Client: My target is a HigB family toxin of a type II toxin-antitoxin system from Cyanophyceae, with the sequence MELIGQYQLRKDAAKYGDTHRTIEAWMRVVEEAEWSNITQVRKTYPSADYVKGRTVFNIKGNSYRLITVIDYSLQIIVYETFLTHAEYDKYQF

The starting nanobody, numbered sequentially along its chain, is DVQLQASGGGSVQAGGSLRLSCVASQNIDSFLYMGWYRQVPGSQRERVALISRYLSFYAGSVEGRFTISRDNAKNSIYLQMNNLKPEDSAVYYCRARRSRSYWGQGTQVTVSS

A model of the two together, with the target as the first chain:
Amino acid sequence: MELIGQYQLRKDAAKYGDTHRTIEAWMRVVEEAEWSNITQVRKTYPSADYVKGRTVFNIKGNSYRLITVIDYSLQIIVYETFLTHAEYDKYQF
Amino acid sequence: DVQLQASGGGSVQAGGSLRLSCVASQNIDSFLYMGWYRQVPGSQRERVALISRYLSFYAGSVEGRFTISRDNAKNSIYLQMNNLKPEDSAVYYCRARRSRSYWGQGTQVTVSS
């Protein structure tokens, strides 16, 4: 799939010193993926969640949440925001 | 039931500016994101810019020259196009994403050298 917002995702995740390798690995998986639905996303990322049109990935276990919007027909994934667990608890979708 | 109406296209000389507008028939906070696409005859539509509540994204070919913005009170997004080049000539389409995509009708932009 095509990832929209790679630069901003790298910048946002870099604020946390433990995320670089995990985010780069996630980006590579996304770029090579041909997901057609959330079930296929969950085969690669079993803890991925779908909330009000967003697909949410766990990063570094439960430490961070990566919020995205996937358009399966266009084969694009759009970065929305990168949150700590505490920020996610207060996030309004 | 969602309608998008794009406007503001026209003819300009290279180096000129245009401002595109897209008015939605519904509150634009209901969309996950909106954006502008463009198409030259015989080619696929290419993404120009996207905007969400938080972030804006641009194609590399327009970064630094184009600015996408929102006005929630007018249910509108805009594309300010500066330093226009002949290769920017295309039909420009507004798009909004919710459970599915909604497309506006195109507005023609023609940039002459």

Consultant: The structures and outcomes that follow come from a structural model, so they are plausible predictions that no measurement has verified.

Client: The first trial makes two changes in the nanobody's CDR2, L55K and F57H. What happens?

Consultant: The pair is predicted to be harmless, ranking about level with the start. K55 keeps the leucine's contact with target Y79 and trades packing on Q8 for a salt bridge to D12. H57 still touches target I4, loses G5, and hydrogen-bonds to Q8 and the Y79 backbone. The backbone of binder S56 also bonds to Q8. The polar gains may simply offset the lost packing, and the start remains the parent sequence.

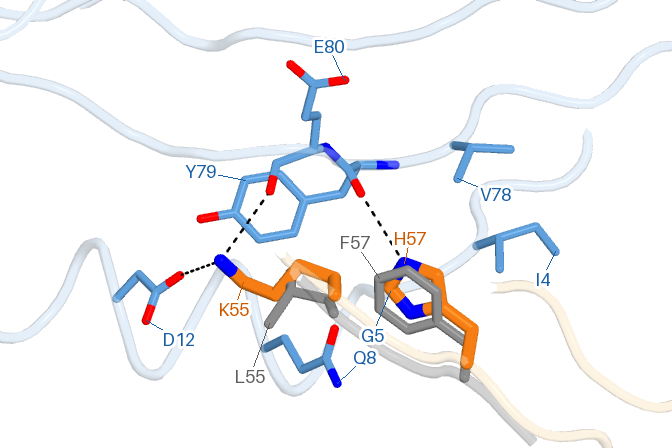
L55K and F57H near target Q8, D12 and Y79, with old side chains gray, new ones orange and target residues blue. In every panel, a dashed line is a polar contact in that particular model; the text follows the consensus of the predictions, so the two can differ.

Client: What about L50K with Y54F, also in CDR2?

Consultant: That scores far below the parent sequence. Binder L50 only grazes target I4 and V78, while Y54 rests on target E80 and Y91. The variant has no reliable placement on the target. A charge beside those hydrophobic residues could be costly, but I cannot separate that from the loss of the tyrosine's hydroxyl.

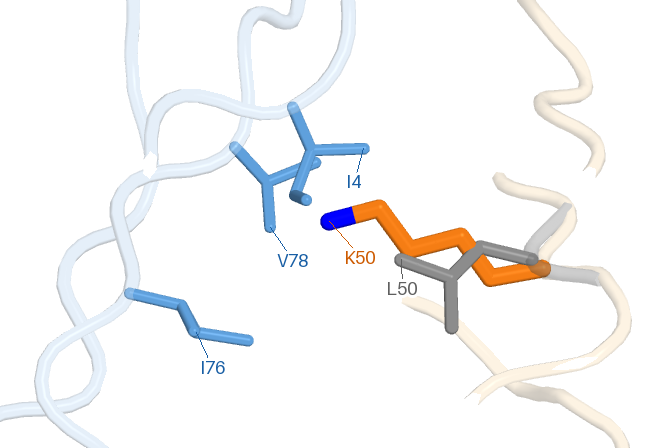
L50K laid onto the parent's pose, near target I4, I76 and V78.

Client: And L55F alone?

Consultant: It is expected to hurt badly. The leucine lies against target Q8 and Y79, and with phenylalanine the model finds no convincing complex. A rigid ring may be too bulky for that spot.

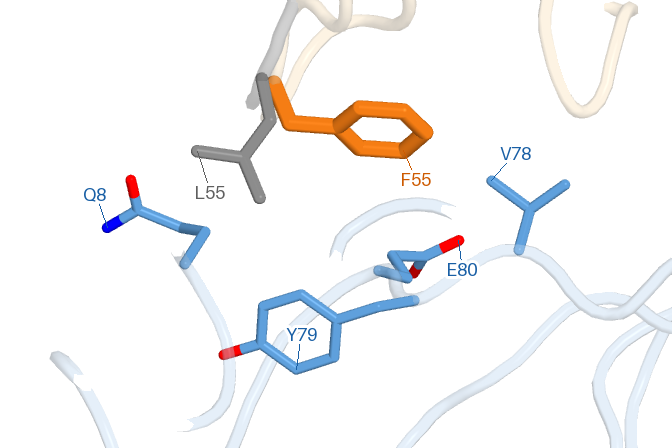
L55F laid onto the parent's pose, near target Q8, Y79 and E80.

Client: How does Y54W with L55M fare?

Consultant: It ranks far worse. These changes put a larger ring where the parent meets target E80 and Y91, and a longer, flexible chain where it meets Q8 and Y79. The pose becomes uncertain, possibly through crowding, though either change could be responsible.

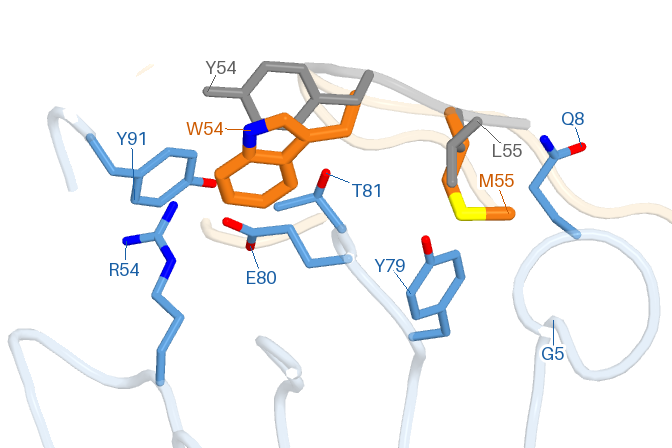
Y54W and L55M laid onto the parent's pose, near target Q8, Y79, E80 and Y91.

Client: What does L32K do in CDR1?

Consultant: The modelled interaction gets much weaker. Binder L32 sits against target G53, R54 and V69, and the lysine variant has no dependable pose. It probably suffers from bringing a positive charge near the target's arginine and giving up a compact hydrophobic contact.

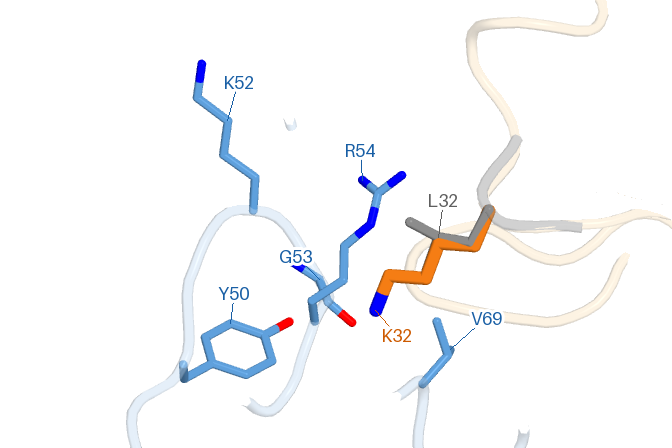
L32K laid onto the parent's pose, near target G53, R54 and V69.

Client: Back in CDR2, what about Y54K?

Consultant: This scores above the start and becomes the parent sequence. The tyrosine's packing on target E80 and Y91 disappears, and the lysine makes no lasting contact with the target, so the contacts do not explain the gain. They do suggest that the ring is dispensable.

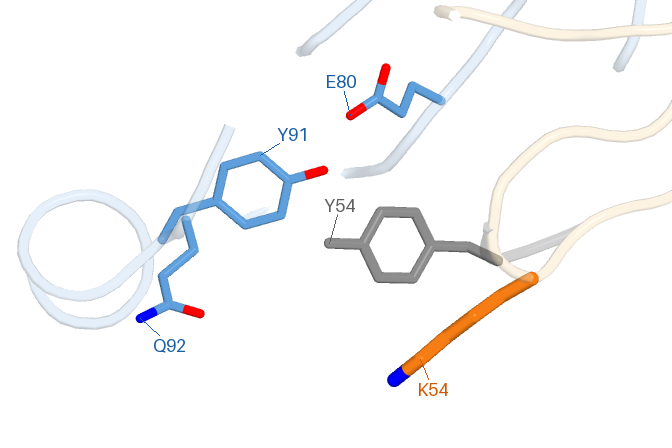
Y54K with target E80, Y91 and Q92.

Client: With K54 in place, the next trial is L55N.

Consultant: It is predicted to be helpful, and it joins the parent sequence. Where leucine packs on target Q8 and Y79, asparagine hydrogen-bonds to the backbone of E80. Its short, neutral amide seems well suited to reaching that strand. Elsewhere, binder L50 packs against target V78, and R97 in CDR3 bonds to the backbone of target I70.

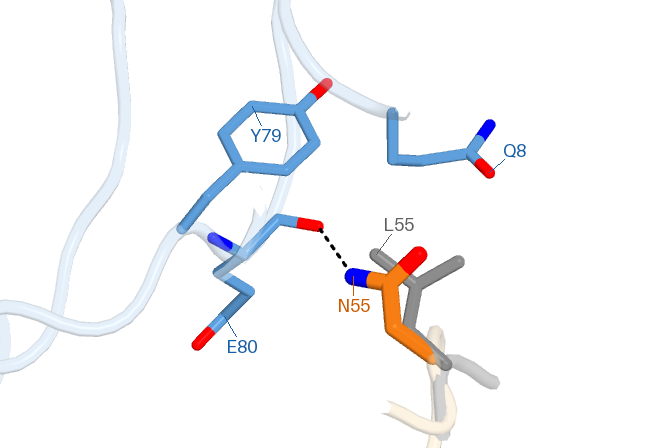
L55N with target Q8, Y79 and E80.

Client: And N55E at that same position?

Consultant: That falls far below the parent sequence. The asparagine's bond to the target E80 backbone has no clear successor, because the variant cannot be placed with confidence. Glutamate is longer, lacks the amide's hydrogen-bond donor and brings negative charge toward target D12 and E80, any of which might matter.

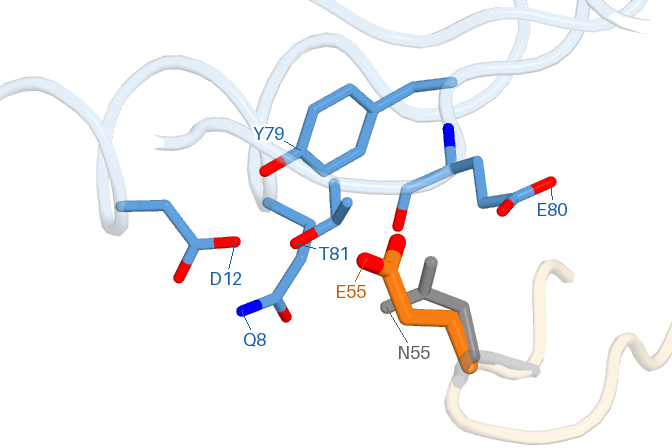
N55E laid onto the parent's pose, near target Q8, D12 and E80.

Client: How about Y33F in CDR1 together with F57L?

Consultant: The combination is predicted to be very harmful. Binder Y33 covers target V69 and V78, and F57 covers I4, G5 and V78. Removing one residue's hydroxyl and the other's ring leaves no trustworthy pose. Both replacements are hydrophobic, so that quality alone appears insufficient, but the trial does not show which change is at fault.

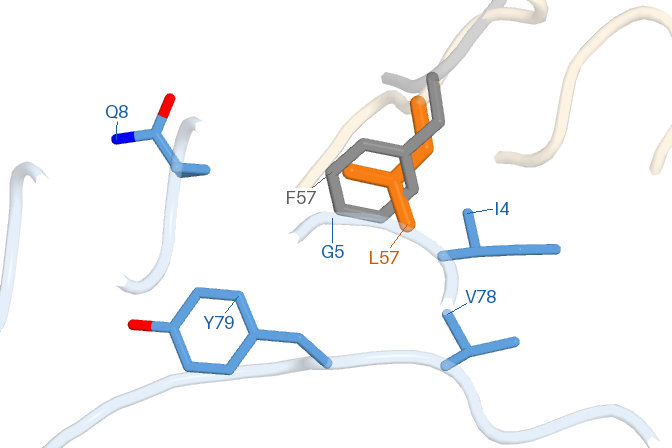
F57L with target I4, G5 and V78.

Client: What happens with L32F and Y33R?

Consultant: They rank far worse than the parent sequence. The original residues share target V69, with L32 also reaching G53 and R54 and Y33 reaching V78. The variant settles into no clear arrangement. Extra bulk at 32, or a charge over the valines, could account for that.

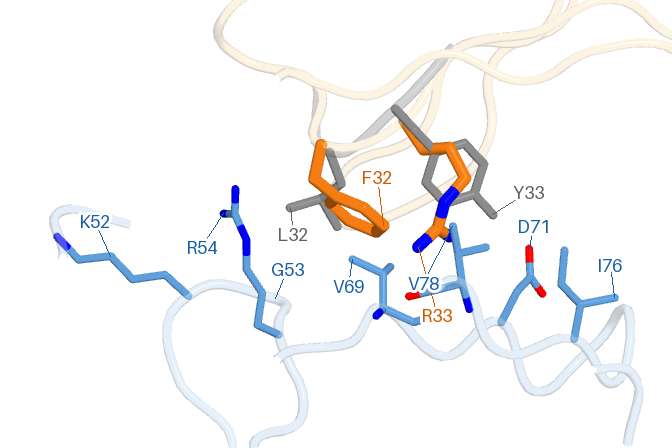
L32F and Y33R laid onto the parent's pose, near target G53, R54, V69 and V78.

Client: Next come S52I and F57Y, both in CDR2.

Consultant: The modelled interaction gets much stronger, and both enter the parent sequence. Binder S52 has no stable contact, whereas isoleucine packs against target V78 and E80. Y57 keeps the phenylalanine's contacts with target I4, G5 and V78, adds Q8, and hydrogen-bonds to the Y79 backbone.

Binder R53 also gains packing and a salt bridge with target E80, plus a hydrogen bond to Y91, while binder L50 loses touch with I4. The likely benefit is a better-filled interface with added polar anchors, though neither change can take the credit alone.

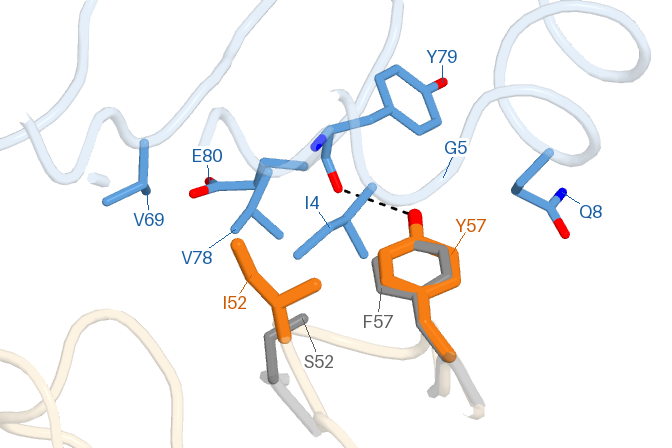
S52I and F57Y with target I4, G5, Q8, V78, Y79 and E80.

Client: On that parent sequence, what does Y33R do by itself?

Consultant: It is expected to hurt severely. The tyrosine lies on target V69 and V78, and arginine yields no credible pose, even with acidic target D71 nearby. Here the change does harm without L32F, which suggests that the valines are poor partners for a charged side chain.

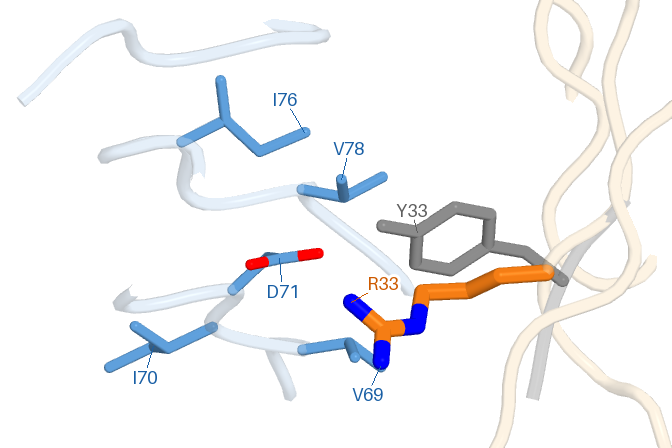
Y33R laid onto the parent's pose, near target V69, D71 and V78.

Client: And I52R with Y57V?

Consultant: That pair scores far below the parent sequence, and its placement is uncertain. Arginine replaces the isoleucine lying on target V78 and E80. Valine is probably too short to span I4, G5, Q8 and V78, and its side chain cannot bond to the Y79 backbone. Either loss might be enough.

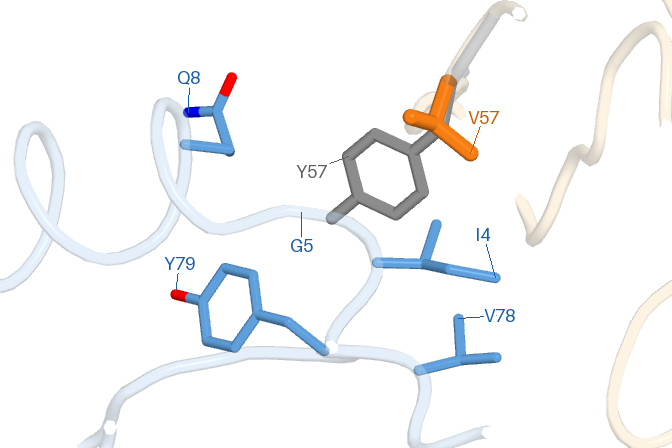
Y57V laid onto the parent's pose, near target I4, G5, Q8, V78 and Y79.

Client: What about R53W with Y57L?

Consultant: This ranks far worse, with no well-defined complex. Binder R53 sits close to the like-charged target R54, but it forms a salt bridge with E80 and hydrogen bonds to Y91 and the Q92 backbone. Tryptophan would remove the repulsion along with the salt bridge, while leucine gives up the ring and hydroxyl of Y57. Their separate effects remain unknown.

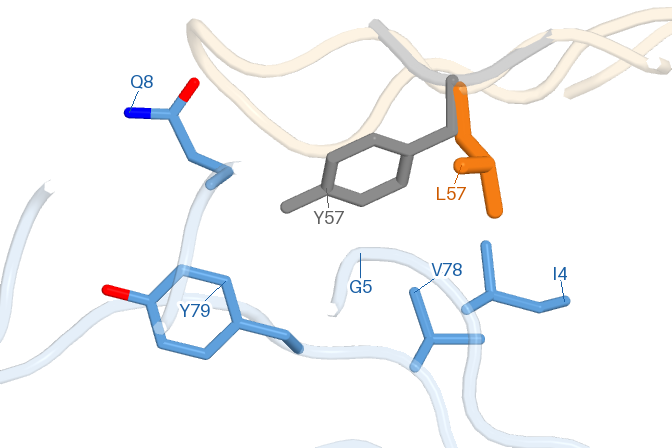
Y57L laid onto the parent's pose, near target I4, G5, Q8, V78 and Y79.

Client: How does L32I compare?

Consultant: The modelled interaction gets weaker. Isoleucine touches the same target residues as leucine, G53, R54 and V69, and binder L50 even regains I4, so the contacts leave the drop unexplained. Branching closer to the backbone may fit less comfortably.

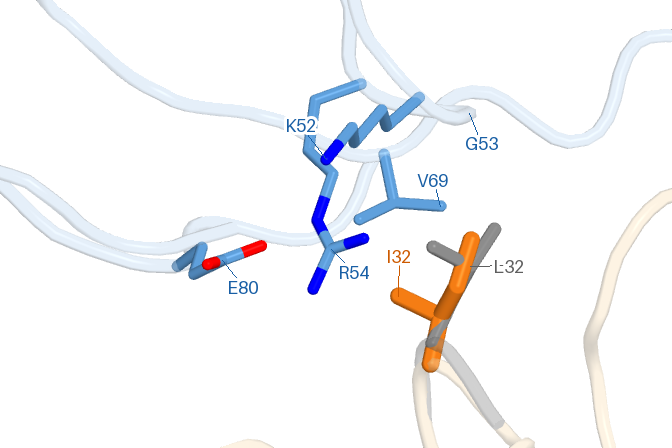
L32I with target G53, R54 and V69.

Client: And Y33L?

Consultant: It is predicted to be very harmful. Leucine is hydrophobic, yet putting it where tyrosine covers target V69 and V78 leaves the pose unresolved. I infer that this site needs the tyrosine's reach and shape, and perhaps its hydroxyl.

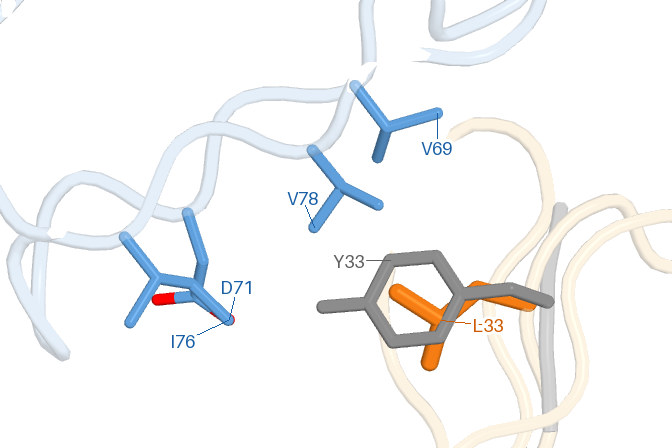
Y33L laid onto the parent's pose, near target V69, D71 and V78.

Client: Which design comes out best overall?

Consultant: The one carrying S52I, Y54K, L55N and F57Y, all in CDR2. It ranks far better than the start and has a confidently predicted interface. Its sequence is DVQLQASGGGSVQAGGSLRLSCVASQNIDSFLYMGWYRQVPGSQRERVALIIRKNSYYAGSVEGRFTISRDNAKNSIYLQMNNLKPEDSAVYYCRARRSRSYWGQGTQVTVSS

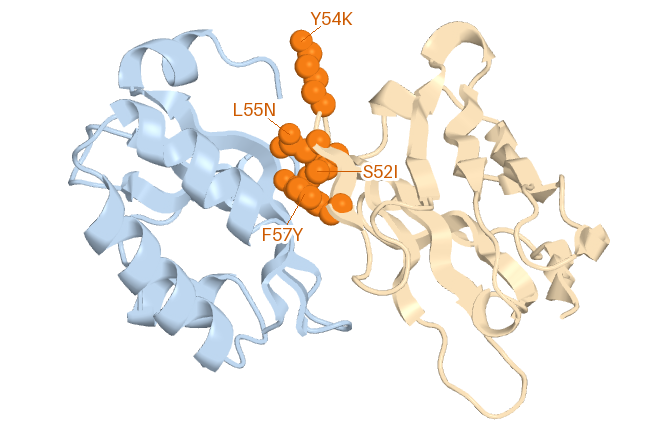
The whole final complex, with the target pale blue, the binder pale orange and side chains that differ from the start as orange spheres.

Client: What does this target want from a binder?

Consultant: The predictions favor close, uncharged packing over target I4, V69 and V78. Leucine at binder position 32 and tyrosine at 33 outrank every replacement tried. L50, I52 and Y57 complete the cover of V78, with the last two supported as a pair.

Around that patch they favor well-placed polar groups. Binder N55 and Y57 bond to the target backbone at E80 and Y79. Binder R53 pairs with target E80, framework R47 with E2, and R95 in CDR3 with D71, although none of these arginines is tested alone. Position 54 does better with lysine than tyrosine, despite making no steady contact.

The changes to avoid are a positive charge at 32 or 33, and phenylalanine or glutamate at 55. Every variant with a small aliphatic residue at 57 also fares badly, though always alongside another change. Even a swap as modest as leucine to isoleucine at 32 weakens the predicted interaction, so shape appears to matter as well as chemistry.